# Fitting a nanobody to a nucleotidyltransferase domain

A phenylalanine stands out from a helix of the target, a nucleotidyltransferase domain-containing protein from Olsenella sp. YH-ols2217. The site around it also includes aspartates on strands and a lysine in a loop. The binder is a nanobody, with binding loops CDR1, CDR2 and CDR3.

Target sequence: MVLTIDRITQAVHSACRGRPVSAAFLFGSYARGEATAESDVDLRIECTGCYRFSDVLDIQEALERELGLSVDVLSKPKRLMAPEFRAALDRDERLICVTQ

Starting nanobody: QVQLQESGGGLVQAGGSLRLSCAASGGERDRKYMAWFRQAPGKAREFAAGISWRYGDTDYEDSVKGRFTISRDNAKNTMYLQMNSLKPEDTAVYYCAAAKKLVSSYPDQEELYNYWGKGTQVTVSS

Computed backbone of the complex, before any changes:
Amino acid sequence: MVLTIDRITQAVHSACRGRPVSAAFLFGSYARGEATAESDVDLRIECTGCYRFSDVLDIQEALERELGLSVDVLSKPKRLMAPEFRAALDRDERLICVTQ
Amino acid sequence: QVQLQESGGGLVQAGGSLRLSCAASGGERDRKYMAWFRQAPGKAREFAAGISWRYGDTDYEDSVKGRFTISRDNAKNTMYLQMNSLKPEDTAVYYCAAAKKLVSSYPDQEELYNYWGKGTQVTVSS
Repeated sequence: MVLTIDRITQAVHSACRGRPVSAAFLFGSYARGEATAESDVDLRIECTGCYRFSDVLDIQEALERELGLSVDVLSKPKRLMAPEFRAALDRDERLICVTQ
Repeated sequence: QVQLQESGGGLVQAGGSLRLSCAASGGERDRKYMAWFRQAPGKAREFAAGISWRYGDTDYEDSVKGRFTISRDNAKNTMYLQMNSLKPEDTAVYYCAAAKKLVSSYPDQEELYNYWGKGTQVTVSS
């Protein structure tokens, strides 16, 4: 089953509530409109302060539980990413969530 | 299930080079991120380098940055570690590891890796 962007967005809002997340971006096949029933949901989050790797894992697990699909959550700053991957993100990623 | 087989270890003089290989079996869904860890005698195992399989993004521990280069060959399902300018402190058993999740944000956390190879010995003589 291929999820809609609206469904993913709703789940992301719920999973990130009360956590130090300022924005979430969809990337990979879902962002390109190329998702299949076997596709993972790939997310990049931007964080507003000190967070722990357990926050990333908790968000990932909550999303997998709610969506019934494999979800990858990446919080690595784009400036630390390999140039080729950073360029692909700049090309493809879609902002789906901004929190206060 | 993923099975990991390291090769390419051995004895080399300081300043020399060595290339490690890790052949992986099993599906890519079970090895979204792959890494080399190393364990020197009497020390804890530590992250050395890692690579996201699909995306090719890399991470390096500070002490190896600029000397070690991680890469992968999708056609051969093999990860490599090119080790240059080797030092005696690089002496360790090197382990190939794979994670089911994209762990690029915290690649040094051993508990995030689901599969481990048996290790290959690298010995750097002075």

Residues are numbered sequentially along each chain, without an antibody numbering scheme. All structures and binding effects described here come from computer prediction rather than laboratory measurement. Each candidate is built from the running best, initially the starting nanobody, and compared with it.

## CDR2 and nearby target residues

The first candidate has glutamine in place of Tyr55 and glycine in place of Asp57, both in CDR2. Predicted affinity falls sharply. In the starting design, Tyr55 rests against the target's Phe27 and Phe85 and hydrogen-bonds to Asp42. The binder's Asp57 forms a salt bridge with the target's Lys76, touches Met81 and Phe85, and hydrogen-bonds to the backbone of Ala82. With the ring and the charge both removed, the nanobody cannot be placed reliably on the target.

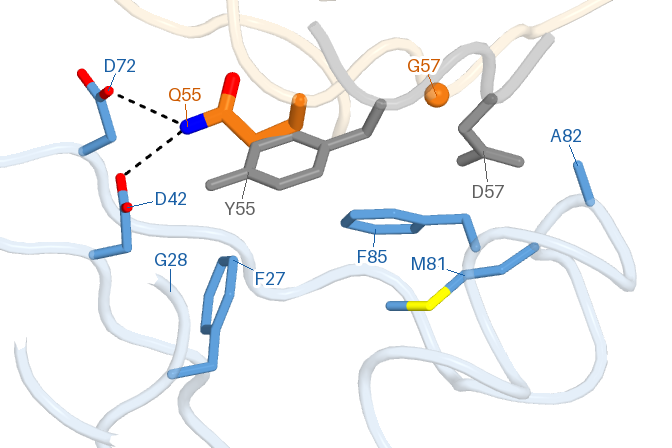
Glutamine in place of Tyr55 and glycine in place of Asp57 near Phe27, Asp42 and Phe85, with old side chains gray, new ones orange and target residues blue. Each close-up shows one of several predicted models, with close polar atoms joined by dashes; a bond that most other predictions lack is treated as absent in the text.

Next come glutamine in place of Asp59 in CDR2 and phenylalanine in place of Glu111 in CDR3. All told, this candidate is expected to bind much more weakly. Asp59 also pairs with the target's Lys76, which neutral glutamine only grazes. Phe111 settles against the target's Phe53, and the binder's Arg54 gains salt bridges to Asp40 and Asp42. These gains may not repay the lost charge pair, although the substitutions cannot be judged separately.

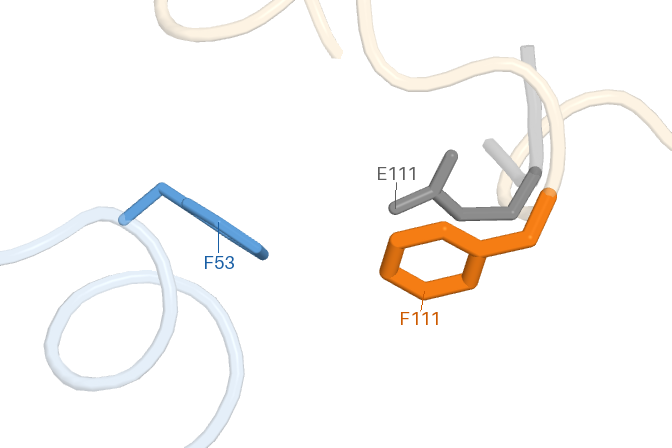
Phenylalanine in place of Glu111, beside the target's Phe53.

With isoleucine in place of Tyr55 and leucine in place of Glu111, modelled binding is diminished. Isoleucine still meets the target's Phe27 and Phe85 but has no hydroxyl to offer Asp42. Leu111 makes no lasting contact, where glutamate had only brushed Phe53. The binder's Lys32 also trades the target's Asp40 for Glu64, while Arg54 takes up Asp40. The missing hydrogen bond is one plausible cost.

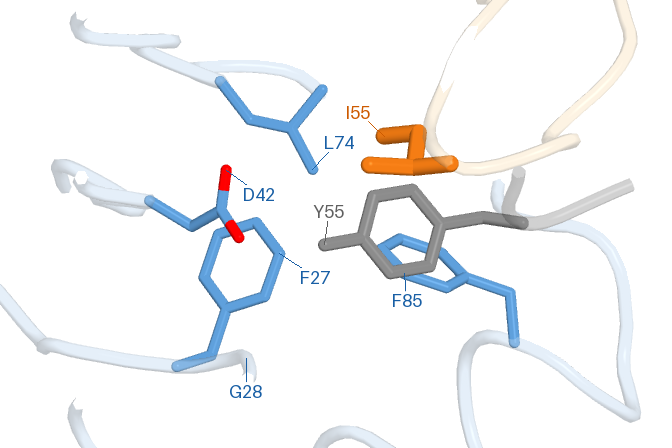
Isoleucine in place of Tyr55, with the target's Phe27, Asp42 and Phe85.

Another candidate combines valine in place of Asp57 with asparagine in place of Lys101 in CDR3. The computed change in binding is a large decrease. Lys101 normally pairs with the target's Glu64 and hydrogen-bonds to Ser70, so both substitutions remove a charge that has a partner. No dependable arrangement of the complex emerges, and either could be responsible.

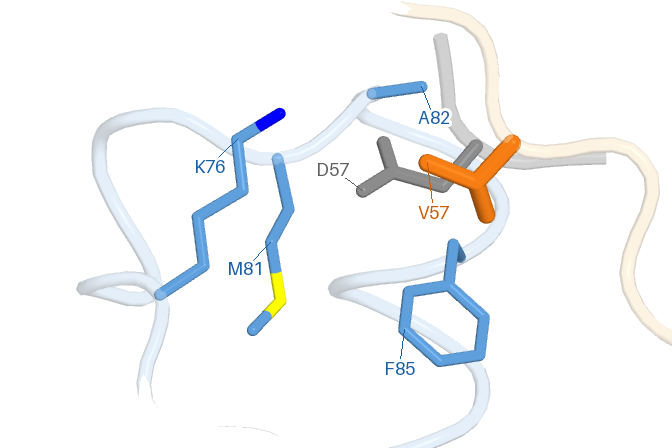
Valine in place of Asp57, with the target's Lys76, Met81, Ala82 and Phe85.

For tryptophan in place of Tyr55 together with serine in place of Asp57, predicted affinity drops steeply. Tryptophan is aromatic but bulkier than tyrosine, and serine cannot form a salt bridge with the target's Lys76. The nanobody's placement is again uncertain. All the candidates lacking Asp57 share this result, which suggests that the aspartate anchors the loop, though it is never changed alone.

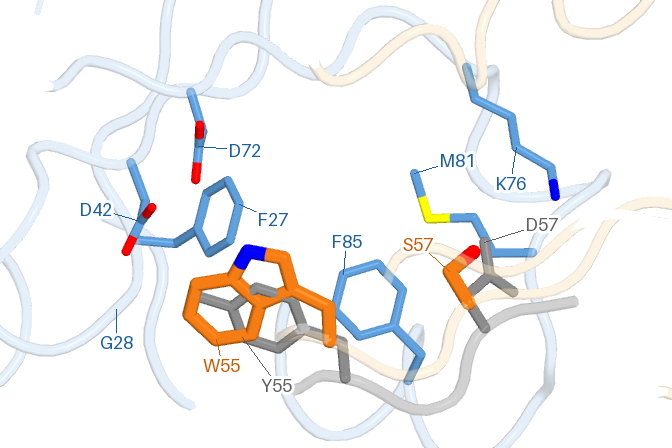
Tryptophan in place of Tyr55 and serine in place of Asp57, near the target's Phe27, Asp42, Lys76 and Phe85.

## CDR3 beside the Lys76 loop

The starting design remains the running best, and now receives valine in place of Ser104. On balance, it is predicted to bind more weakly. Both side chains make only glancing contact with the target's Leu74 and Lys76. Elsewhere, the binder's Lys32 loses its hydrogen bond to Ser70, but the local contacts do not explain the result.

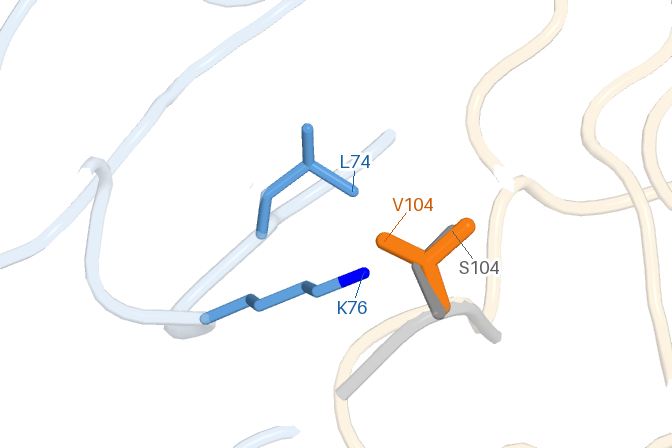
Valine in place of Ser104, beside the target's Leu74 and Lys76.

With tyrosine in place of Ser105, modelled binding is greatly enhanced. Serine hydrogen-bonds to the target's Ser75 and to the backbone of Ser75 and Lys76. Tyrosine instead lies against Lys76, Pro77 and Leu80, where proline, leucine and the hydrocarbon stem of lysine offer a surface suited to a ring. The binder's Lys101 and Val103 now reach Phe53 as Gln109 leaves it, and Tyr106 gains contact with the target's Cys50. Covering this nonpolar patch appears to be worth more than the serine's hydrogen bonds, and this candidate becomes the running best.

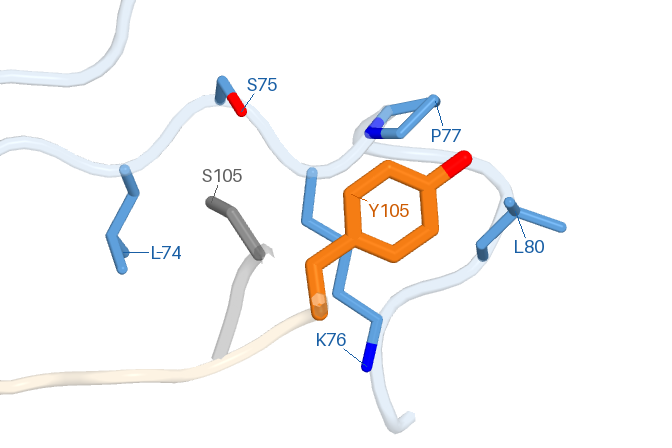
Tyrosine in place of Ser105, with the target's Ser75, Lys76, Pro77 and Leu80.

## CDR3 between the strand and the Phe53 helix

Keeping Tyr105, the next candidate has lysine in place of Leu102. The expected effect on binding is a large decrease. Leucine sits against the target's Asp72 and Leu74, and lysine keeps these contacts while adding salt bridges to Asp42 and Asp72. However, the binder's Lys101 and Val103 leave Phe53, and Tyr106 leaves Cys50. The new charge pairs may pull the loop out of position, or fail to repay the cost of stripping water from charged groups.

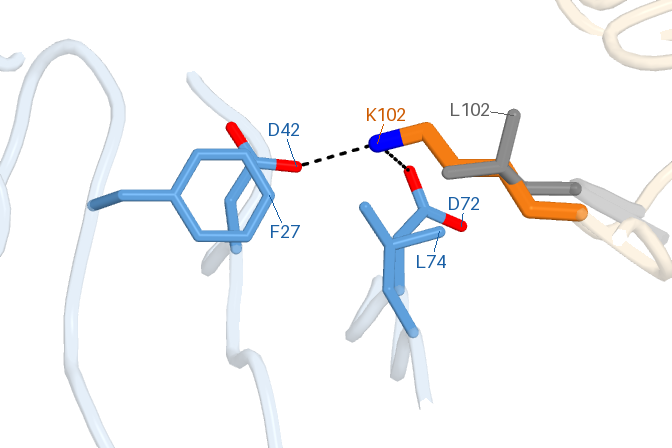
Lysine in place of Leu102, with the target's Asp42, Asp72 and Leu74.

With arginine in place of Tyr106, predicted affinity goes down markedly. The tyrosine nestles among the target's Cys50, Tyr51, Arg52, Phe53 and Val56, hydrogen-bonding to Ser75 and the Cys50 backbone. Arginine retains only the contact with Phe53, and neighboring CDR3 residues lose contacts too. A flexible, charged chain seems a poor replacement for a ring in this pocket.

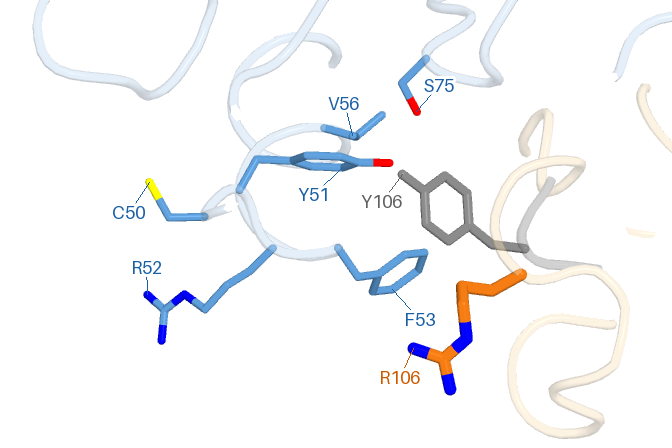
Arginine in place of Tyr106, among the target's Cys50, Tyr51, Arg52, Phe53 and Val56.

Asparagine in place of Asp59 is then combined with phenylalanine in place of Leu102. Taken together, they are computed to weaken binding considerably. The salt bridge to the target's Lys76 becomes a neutral hydrogen bond. Phe102 adds the target's Val73 to its contacts, but the binder's Lys101 leaves Phe53 and Tyr106 loses its hold on Cys50. The lost charge, the added bulk or both could be at fault.

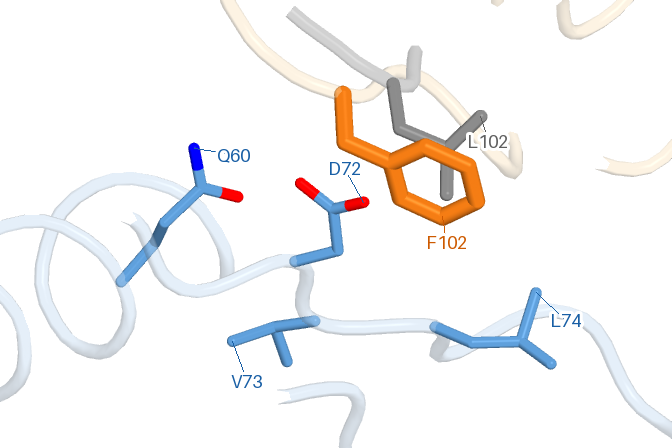
Phenylalanine in place of Leu102, with the target's Asp72, Val73 and Leu74.

## The Pro77 patch and the Tyr51 pocket

With glutamate in place of Tyr105, modelled binding is strongly diminished. Glutamate hydrogen-bonds to the target's Tyr51 and Ser75, giving up the ring's contacts with Lys76, Pro77 and Leu80. It forms no salt bridge with Lys76, and the binder's Tyr106 slips from Cys50. Polar contacts seem not to make up for the uncovered patch.

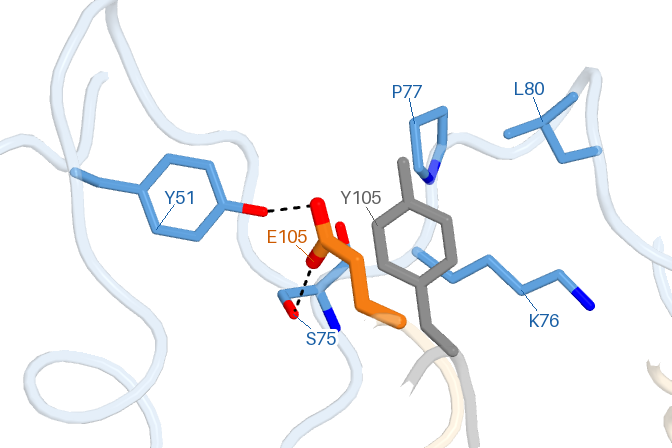
Glutamate in place of Tyr105, with the target's Tyr51, Ser75, Lys76, Pro77 and Leu80.

The following candidate has methionine in place of Lys101 and serine in place of Tyr105. The predicted change in binding is a large decrease. Methionine preserves contact with the target's Phe53 and Leu57 but cannot pair with Glu64. Serine resumes its earlier hydrogen bonds and leaves Pro77 and Leu80. Because serine here is already disfavored, the result says little about methionine itself.

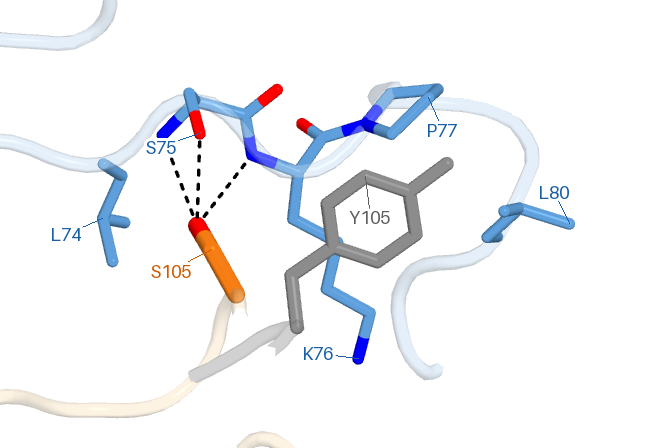
Serine in place of Tyr105, with the target's Ser75, Lys76, Pro77 and Leu80.

For threonine in place of Tyr105, expected affinity falls a long way. Much like serine, it hydrogen-bonds to the target's Ser75 and the Lys76 backbone without covering the patch. The binder's Tyr106 also loses Cys50, Val56 and Ser75, suggesting that the ring at 105 helps to seat its neighbor.

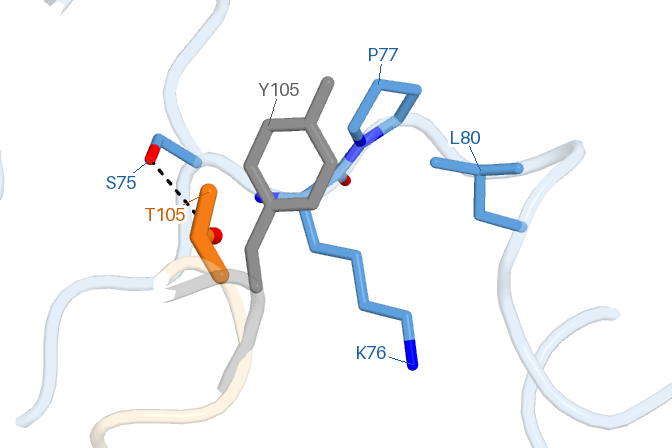
Threonine in place of Tyr105, with the target's Ser75, Lys76, Pro77 and Leu80.

Phenylalanine in place of Tyr106 removes just a hydroxyl. Overall, this candidate is predicted to bind far more weakly. The ring still touches the target's Tyr51, Arg52 and Phe53, but the hydrogen bonds disappear, along with contact to Cys50 and Val56. The binder's Tyr105 also shifts from Leu80 toward Tyr51. The hydroxyl probably fixes the ring's position in the pocket.

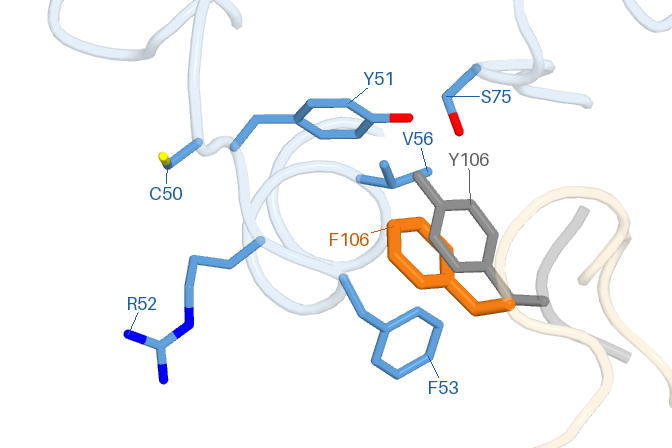
Phenylalanine in place of Tyr106, with the target's Cys50, Tyr51, Phe53, Val56 and Ser75.

## The Glu64 helix and its surroundings

The running best, still differing from the start only by Tyr105, receives arginine in place of Lys101 and isoleucine in place of Leu102. Modelled binding is enhanced. Arginine keeps the salt bridge to the target's Glu64 and the contacts with Phe53 and Leu57, and also reaches Gln60. Isoleucine meets Asp72 and Leu74 as leucine does, while the binder's Tyr55 gains contact with Leu74. Both substitutions conserve the chemistry and may refine the fit, but neither can be credited alone. Both are carried into the new running best.

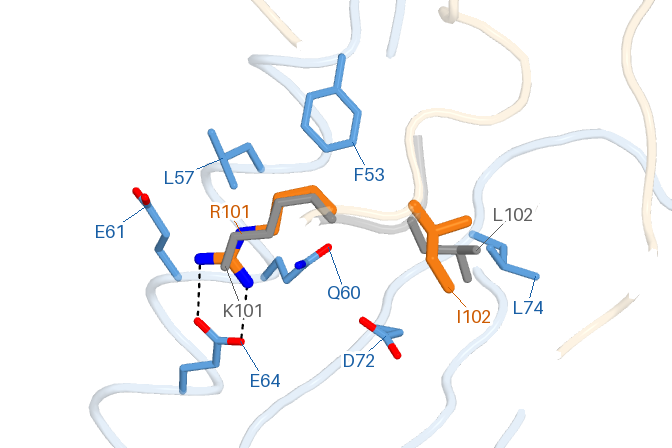
Arginine in place of Lys101 and isoleucine in place of Leu102, with the target's Phe53, Leu57, Gln60, Glu64, Asp72 and Leu74.

From there, a candidate takes leucine in place of Ile102 and tryptophan in place of Tyr106. The computed effect on binding is a decrease. Leucine touches the same target residues as isoleucine. Tryptophan fills the same pocket as tyrosine, but exchanges the hydrogen bonds to Ser75 and the Cys50 backbone for one to the Tyr51 backbone. That fits a role for the tyrosine hydroxyl, although the return to leucine may contribute.

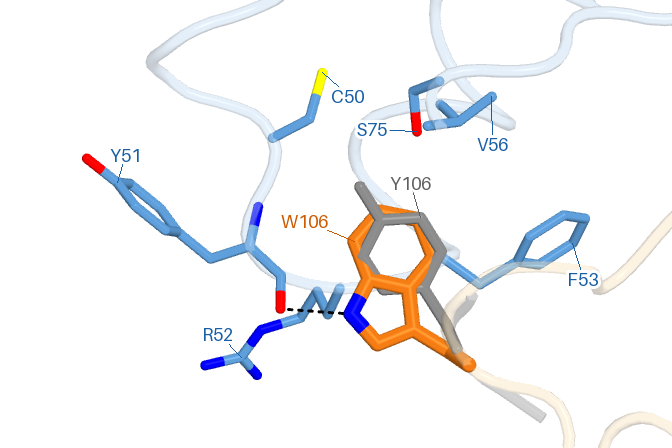
Tryptophan in place of Tyr106, with the target's Cys50, Tyr51, Arg52, Phe53, Val56 and Ser75.

## What the target asks of a binder

The best design overall carries Arg101, Ile102 and Tyr105. It is predicted to bind much more strongly than the starting nanobody, and its interface is modelled with confidence.

Final nanobody: QVQLQESGGGLVQAGGSLRLSCAASGGERDRKYMAWFRQAPGKAREFAAGISWRYGDTDYEDSVKGRFTISRDNAKNTMYLQMNSLKPEDTAVYYCAAAKRIVSYYPDQEELYNYWGKGTQVTVSS

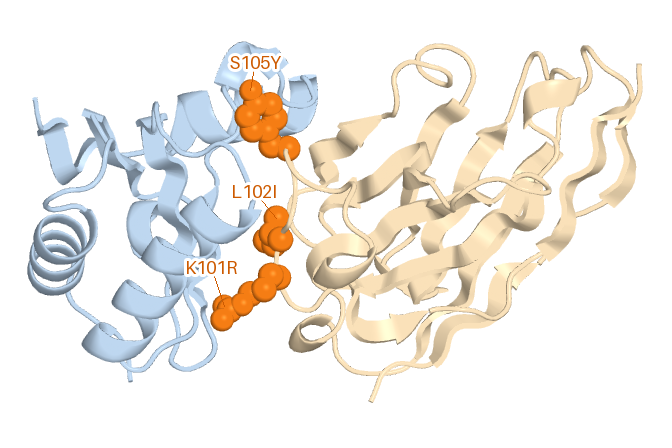
The final complex, with the target pale blue, the binder pale orange and the side chains that differ from the start as orange spheres.

In CDR3, the predictions favor neighboring tyrosines: Tyr105 to cover the target's Lys76, Pro77 and Leu80, and Tyr106 to fill the pocket by Tyr51 and Phe53 while hydrogen-bonding within it. They also favor a long, positive side chain at 101, lying along the helix to reach Glu64, and a branched aliphatic residue at 102 against Leu74.

In CDR2, the favored designs keep Tyr55 against the target's Phe27 and Phe85, with Asp57 and Asp59 paired to Lys76, although this evidence comes from combined substitutions. The binder's Arg29, Lys32 and Arg54, none of them varied, meet the acidic cluster of Asp40, Asp42 and Asp72 in the final model.

The predictions argue against neutralizing the CDR2 aspartates, putting lysine at 102 or valine at 104, placing a small or acidic residue at 105, and replacing Tyr106. Here, a new salt bridge or hydrogen bond appears to be a poor trade when it comes at the expense of CDR3's close nonpolar fit.